# Side-chain replacements in a minibinder against CheY

The target is the chemotaxis protein CheY from an unclassified Planctomycetota bacterium: MIPTRRILLADDDNALRAGVADLLLELGLEVVEAQTGLEAVEQARTRRVHAALLDLHMPECTGLEAIPLLHLAHVGLPCIVYSGALTAGLELAARQAGAFAVLSKPVNPTLLRSEILRALESGRHSQGG

The starting design is a 63-residue minibinder: SELRDKILKEIIEFLRKNLKPRRKKFYEIAEELGLDEDTGEILRTIAFKEFVKKLFEKFKAEQ

Structure prediction before any mutation:
């Protein structure tokens, strides 16, 4: 039996988060939702997750701040960040924080699918440690 | 691991108590200087990652 993969989805915009969760469910994935970066880290601490999809601008703890904390819970967890206002500087900051990939809002479903599948594949190789 | 989880719980608790007041200062400074929100986010991200690293080392040493 192939284990179902679980995505941690963090976004404080309820409508957008629900729409993204629907896309992930259509891919046959389980979704664990969070509204803030610290809530996302708490979910990752108590639940097995295989990748994270993080909004950049969340209250209290941003998506970029969440990445080093998530990596304390799950070494090498692939984290994808998405934002409506990406710049080269923010992309650099995301990579320095440890992001696997960075996506623009509104999220293209085809691109989201390909990046999620790529992240899940990379996590299979890094989960041995 | 159990050690990493214990340390992470302490870090989360520390952040819940202390994080909120300091975030407004970076946004306020960036706005006053005419900097966009992205500049404040970049500075906060770099500083925060180093801060988390130091917190981890500190709490690990206390175990």

The site is a mostly helical surface of CheY. Binder helix 1 lies against target Leu38, Val41 and Arg45, while helix 2 runs across target Glu65, Pro68 and the stretch from Gly89 to Ala97. Both helices meet target Leu69 and Leu72. All structures and outcomes here are computational, with each verdict drawn from scoring a predicted complex rather than from an assay.

1. Replacing binder isoleucine 12 with lysine lowers predicted affinity. Ile12 rests on target Val41, and the variant cannot be placed reliably. A charged side chain probably suits this nonpolar contact less well than a branched hydrocarbon. The starting design remains the running best.

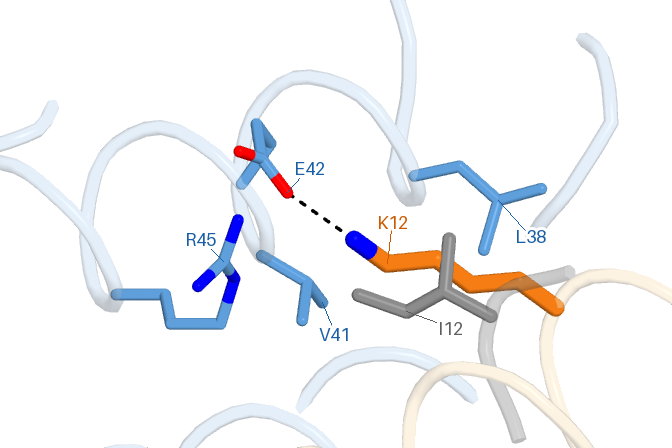
Isoleucine 12 (gray) to lysine (orange), with target Leu38, Val41, Glu42 and Arg45 in blue. In every panel, a dashed line is a polar contact in that particular model; the discussion ignores those that don't recur across predictions.

2. Changing binder lysine 20 to arginine leaves predicted affinity about the same. Lys20 only grazes target Glu60, and Arg20 has no stable partner, although binder Asp38 gains a contact with target Thr87. The position appears too peripheral for this exchange of positive residues to matter, and lysine stays.

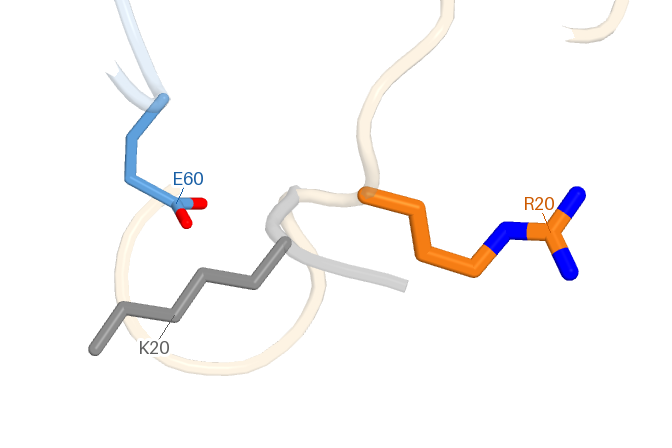
Lysine 20 to arginine, beside target Glu60.

3. With binder valine 52 changed to tryptophan, predicted affinity falls sharply. Val52 sits against target Leu69 and Leu72, whereas the variant has no dependable binding geometry. The indole ring is probably too large for the space between the helices, and the replacement is dropped.

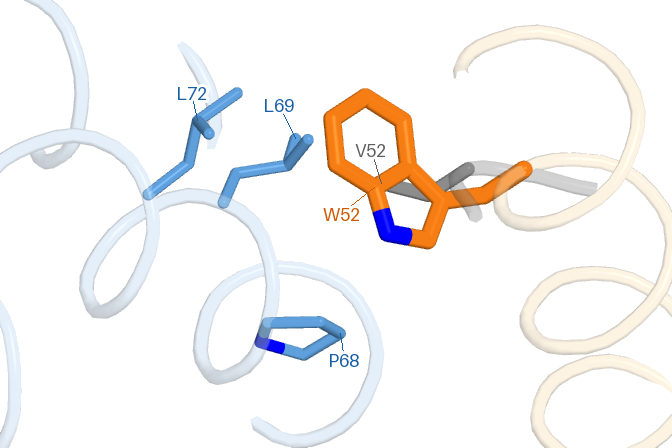
Valine 52 to tryptophan, with target Pro68, Leu69 and Leu72.

4. The variant taking binder lysine 49 to phenylalanine is inferior by the score. Lys49 lies along target Pro68 and hydrogen-bonds to the backbone of target Gln96. Phenylalanine cannot donate that bond, which may explain the loss, though the variant's placement is uncertain. Lysine is retained.

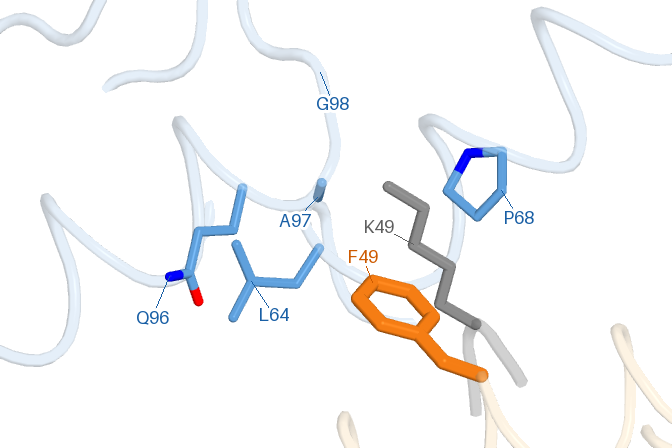
Lysine 49 to phenylalanine, with target Pro68, Gln96 and Ala97.

5. Replacing binder lysine 9 with methionine makes little difference to predicted affinity. Both side chains touch target Arg45, and methionine removes the close approach of two positive charges. That repulsion apparently costs little, and the running best is unchanged.

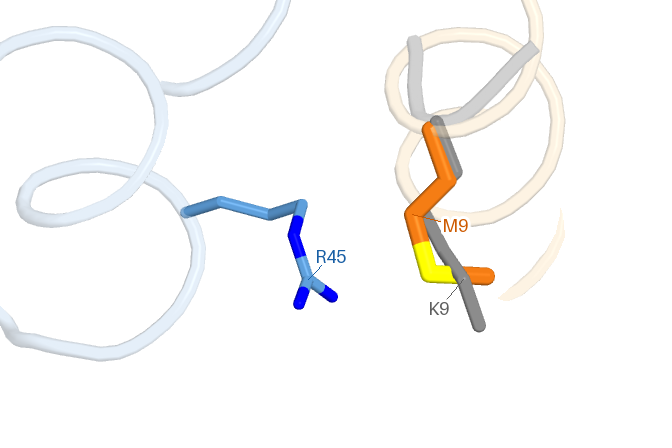
Lysine 9 to methionine, next to target Arg45.

6. Three binder replacements together, leucine 19 to tyrosine, phenylalanine 48 to asparagine and valine 52 to tryptophan, give much lower predicted affinity. Beforehand, Leu19 touches target Cys61, Phe48 covers target Glu65 and Leu69, and Val52 meets target Leu69 and Leu72. No reliable complex emerges afterwards. Trp52 causes a large loss by itself in variant 3, so the other two replacements cannot be judged. None is kept.

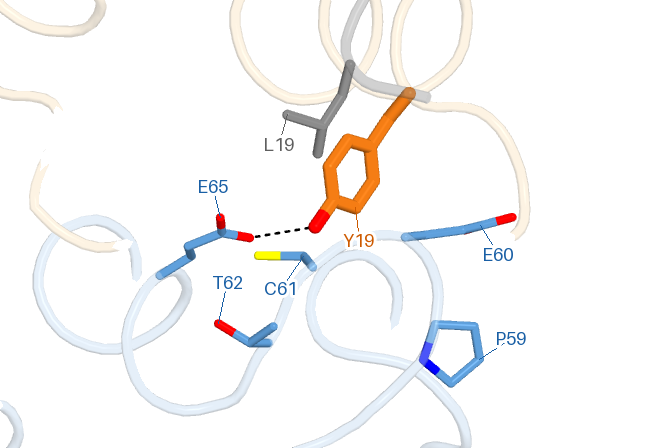
Leucine 19 to tyrosine, with target Glu60, Cys61, Thr62 and Glu65.

7. When binder leucine 8 is changed to arginine, predicted affinity rises sharply. Leu8 contacts target Val41, Arg45, Leu72 and Ala73. Arg8 keeps the last three and hydrogen-bonds to the backbone of target Val41, so its long stem may stand in for leucine while its tip adds a polar bond. Elsewhere, binder Arg16 gains a salt bridge to target Glu60, and binder Leu19 and Ile46 reach target Glu65 and Gln96, respectively. Binder Leu15 loses target Leu38, and binder Phe48 loses target Leu69. The gain may therefore reflect a wider resettling of the interface. This variant becomes the running best.

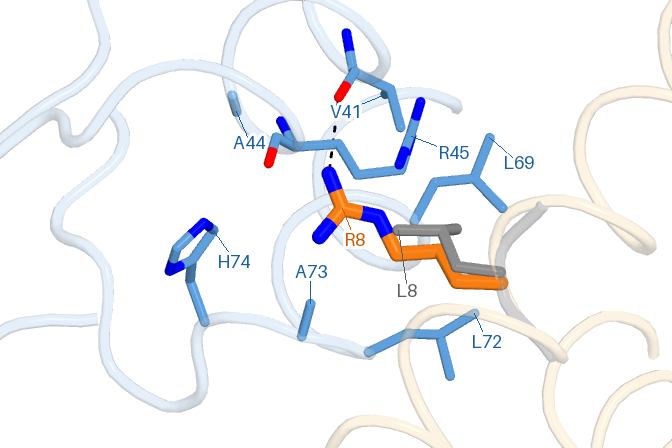
Leucine 8 to arginine, with target Val41, Arg45, Leu72 and Ala73.

8. A variant combining binder lysine 9 to valine, aspartate 38 to leucine and phenylalanine 48 to tyrosine is far inferior by the score. In the running best, Lys9 lies near target Arg45, Asp38 hydrogen-bonds to target Thr87 and touches target Gly89, and Phe48 rests on target Glu65 and Pro68. The new contacts are too uncertain to read. Losing the aspartate's bond or accommodating the tyrosine's hydroxyl could be costly, but no replacement is isolated, and all three are discarded.

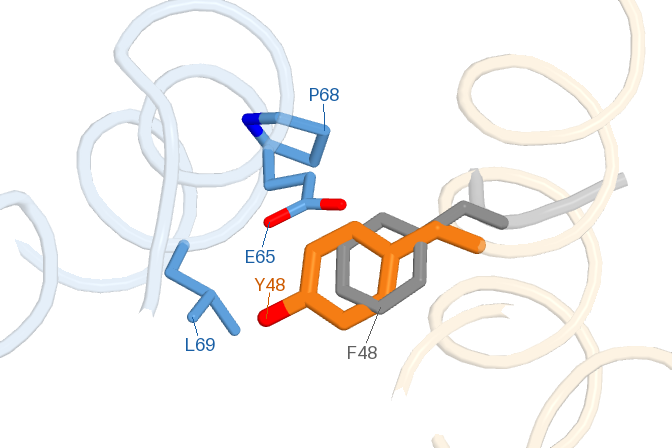
Phenylalanine 48 to tyrosine, with target Glu65, Pro68 and Leu69.

9. Changing binder leucine 15 to lysine makes predicted affinity fall steeply. Leu15 lies against target Leu69, and the variant finds no convincing position on the target. As at binder position 12, the likely cost is a charge placed on a hydrophobic patch. Leucine stays.

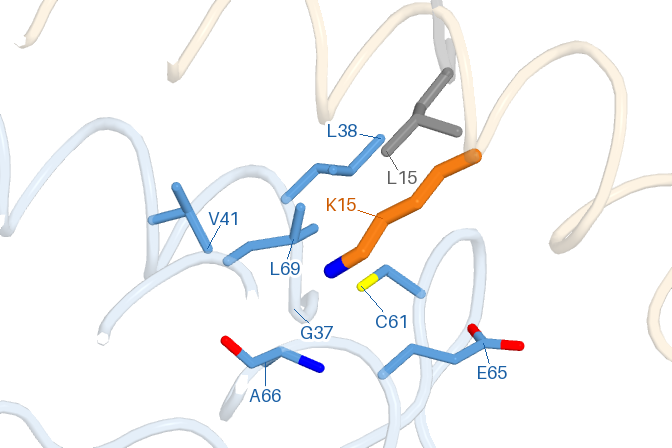
Leucine 15 to lysine, with the variant laid onto the earlier design's pose near target Leu38, Val41 and Leu69.

10. With binder isoleucine 46 replaced by phenylalanine, predicted affinity is much lower. Ile46 touches only target Gln96, and the variant's arrangement is unresolved. The ring may fit poorly, but this modest contact does not explain so large a loss. The replacement is not kept.

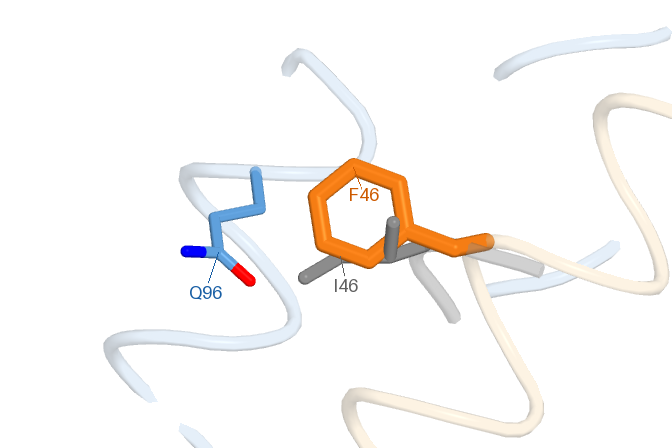
Isoleucine 46 to phenylalanine, beside target Gln96.

11. Taking binder lysine 9 to aspartate leaves predicted affinity essentially level. Asp9 forms a salt bridge with target Arg45 but sits near the negative target Glu42, exchanging one like-charge pairing for another. Binder Arg8 also comes close to the charge of target Arg45, and binder Arg16 loses its bridge to target Glu60. These effects may cancel, and variant 7 remains the running best.

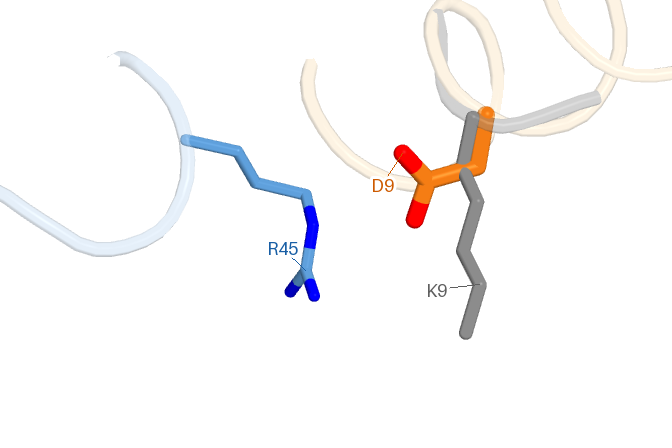
Lysine 9 to aspartate, next to target Arg45.

12. On replacing binder threonine 45 with isoleucine, predicted affinity rises. Thr45 contacts target Ala93, Gln96 and Ala97; Ile45 keeps the latter two and trades Ala93 for target Leu64. Isoleucine retains threonine's branched shape but is longer and has no hydroxyl, which plausibly suits this largely nonpolar recess. The gain comes despite loss of the bridge between binder Arg16 and target Glu60. The running best now carries Arg8 and Ile45.

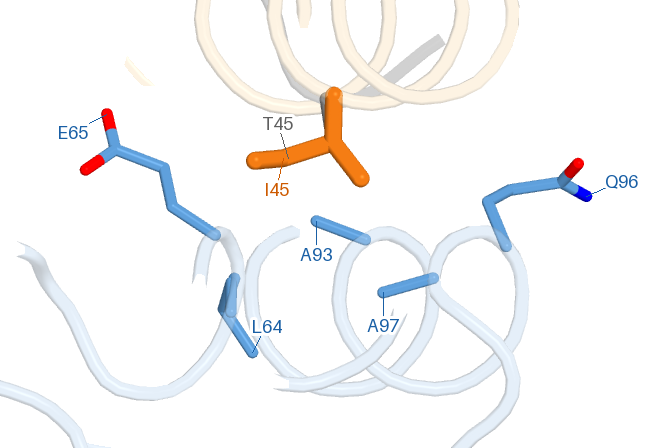
Threonine 45 to isoleucine, with target Leu64, Ala93, Gln96 and Ala97.

13. The variant with binder glutamate 41 changed to tyrosine is far inferior by the score. Glu41 touches only target Leu90. Tyr41 also reaches target Leu56, His57, Thr62 and Leu64, hydrogen-bonding to Thr62 and the Leu56 backbone. However, the whole binder shifts: its Asp5 loses the salt bridge to target Arg45, and its Arg8 leaves target Leu72 and presses against the like-charged Arg45. The ring seems to win local contacts at the expense of helix 1, and it is not carried forward.

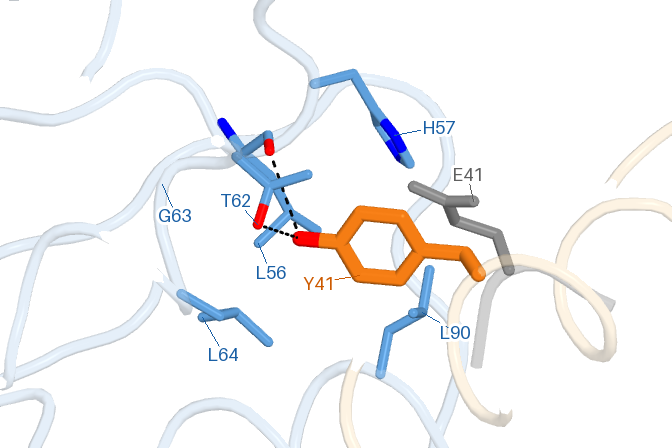
Glutamate 41 to tyrosine, with the old binder laid onto the new pose near target Leu56, His57, Thr62, Leu64 and Leu90.

14. Replacing binder aspartate 5 with serine lowers predicted affinity. Asp5 forms a salt bridge with target Arg45, whereas Ser5 holds no consistent contact. Binder Arg4 loses its hydrogen bond to the backbone of target Leu72, and binder Arg8 comes off target Leu72 and Ala73. New contacts farther along, including the restored bridge from binder Arg16 to target Glu60, apparently fail to offset this loosening. The running best keeps Asp5.

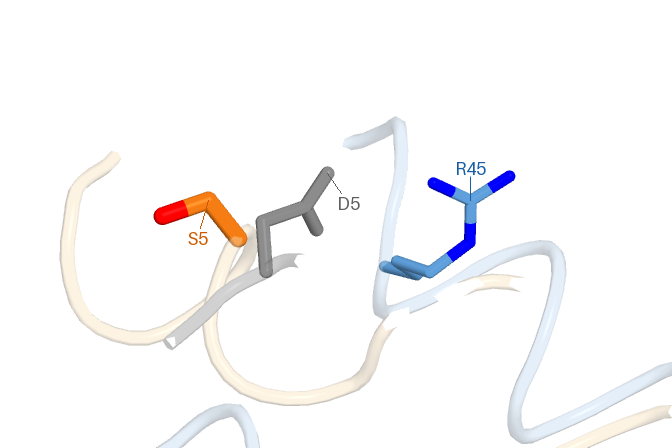
Aspartate 5 to serine, beside target Arg45.

15. A variant combining binder aspartate 5 to serine, arginine 8 to leucine and phenylalanine 56 to tyrosine is superior by the score. Ser5 hydrogen-bonds to target Arg45 in place of the salt bridge. Arg8 by this stage touches only target Leu72 and Ala73, and Leu8 adds target Val41 and Arg45. Tyr56 rests on target Leu72, as Phe56 does. Binder Ile12 gains target Glu42, while binder Glu41 loses target Leu90. Since Ser5 alone is unfavorable and Leu8 trails Arg8 in the starting background, these positions probably depend on their neighbors, and no single replacement can take the credit. All three enter the running best.

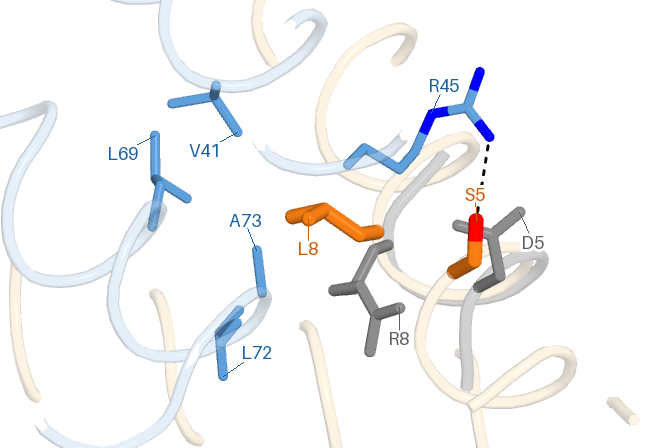
Arginine 8 to leucine and aspartate 5 to serine, with target Val41, Arg45, Leu72 and Ala73.

16. When binder isoleucine 45 is changed to tyrosine, predicted affinity falls sharply. Tyr45 keeps target Leu64 and Ala97 but exchanges target Gln96 for Pro68. Binder Phe48 gains target Leu69, while binder Leu19, Asp38 and Ile42 lose target Glu65, Gly89 and Leu92, respectively. A recess that prefers isoleucine to threonine seems overfilled by tyrosine, so Ile45 stays.

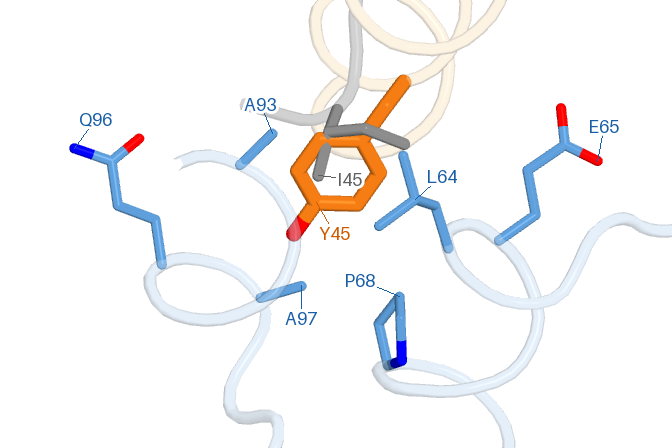
Isoleucine 45 to tyrosine, with target Leu64, Pro68, Gln96 and Ala97.

The overall best is variant 15, which differs from the start by Ser5, Ile45 and Tyr56 and has much higher predicted affinity: SELRSKILKEIIEFLRKNLKPRRKKFYEIAEELGLDEDTGEILRIIAFKEFVKKLYEKFKAEQ

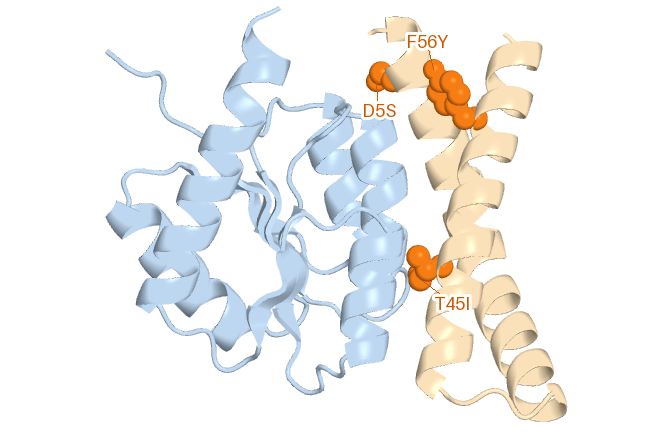
The final complex, with the target pale blue, the binder pale orange and side chains that differ from the start as orange spheres.

Against this target, the predictions favor a closely fitted hydrophobic center. On helix 1, binder Ile12 and Leu15 cover target Val41, Leu38 and Leu69, and lysine is disfavored at both. On helix 2, the favored side chains are branched and aliphatic: Ile45 against target Leu64 and Ala97, Ile46 beside target Gln96, and Val52 on target Leu69 and Leu72. The best design has aromatic rings at binder positions 48 and 56, but introducing one at 41, 45, 46, 49 or 52 lowers predicted affinity, even where it adds contacts.

Around that center, the predictions favor keeping binder Lys49, which bonds to the target backbone. The best design also pairs binder Arg4 with the backbone of target Leu72, binder Asp38 with target Thr87, and binder Arg23 and Arg44 with target Glu65, though none of these is tested alone. Binder positions 5 and 8, near target Arg45, appear best chosen together: aspartate with arginine or, in the presence of Tyr56, serine with leucine. The single replacements tried at binder positions 9 and 20 offer no predicted gain.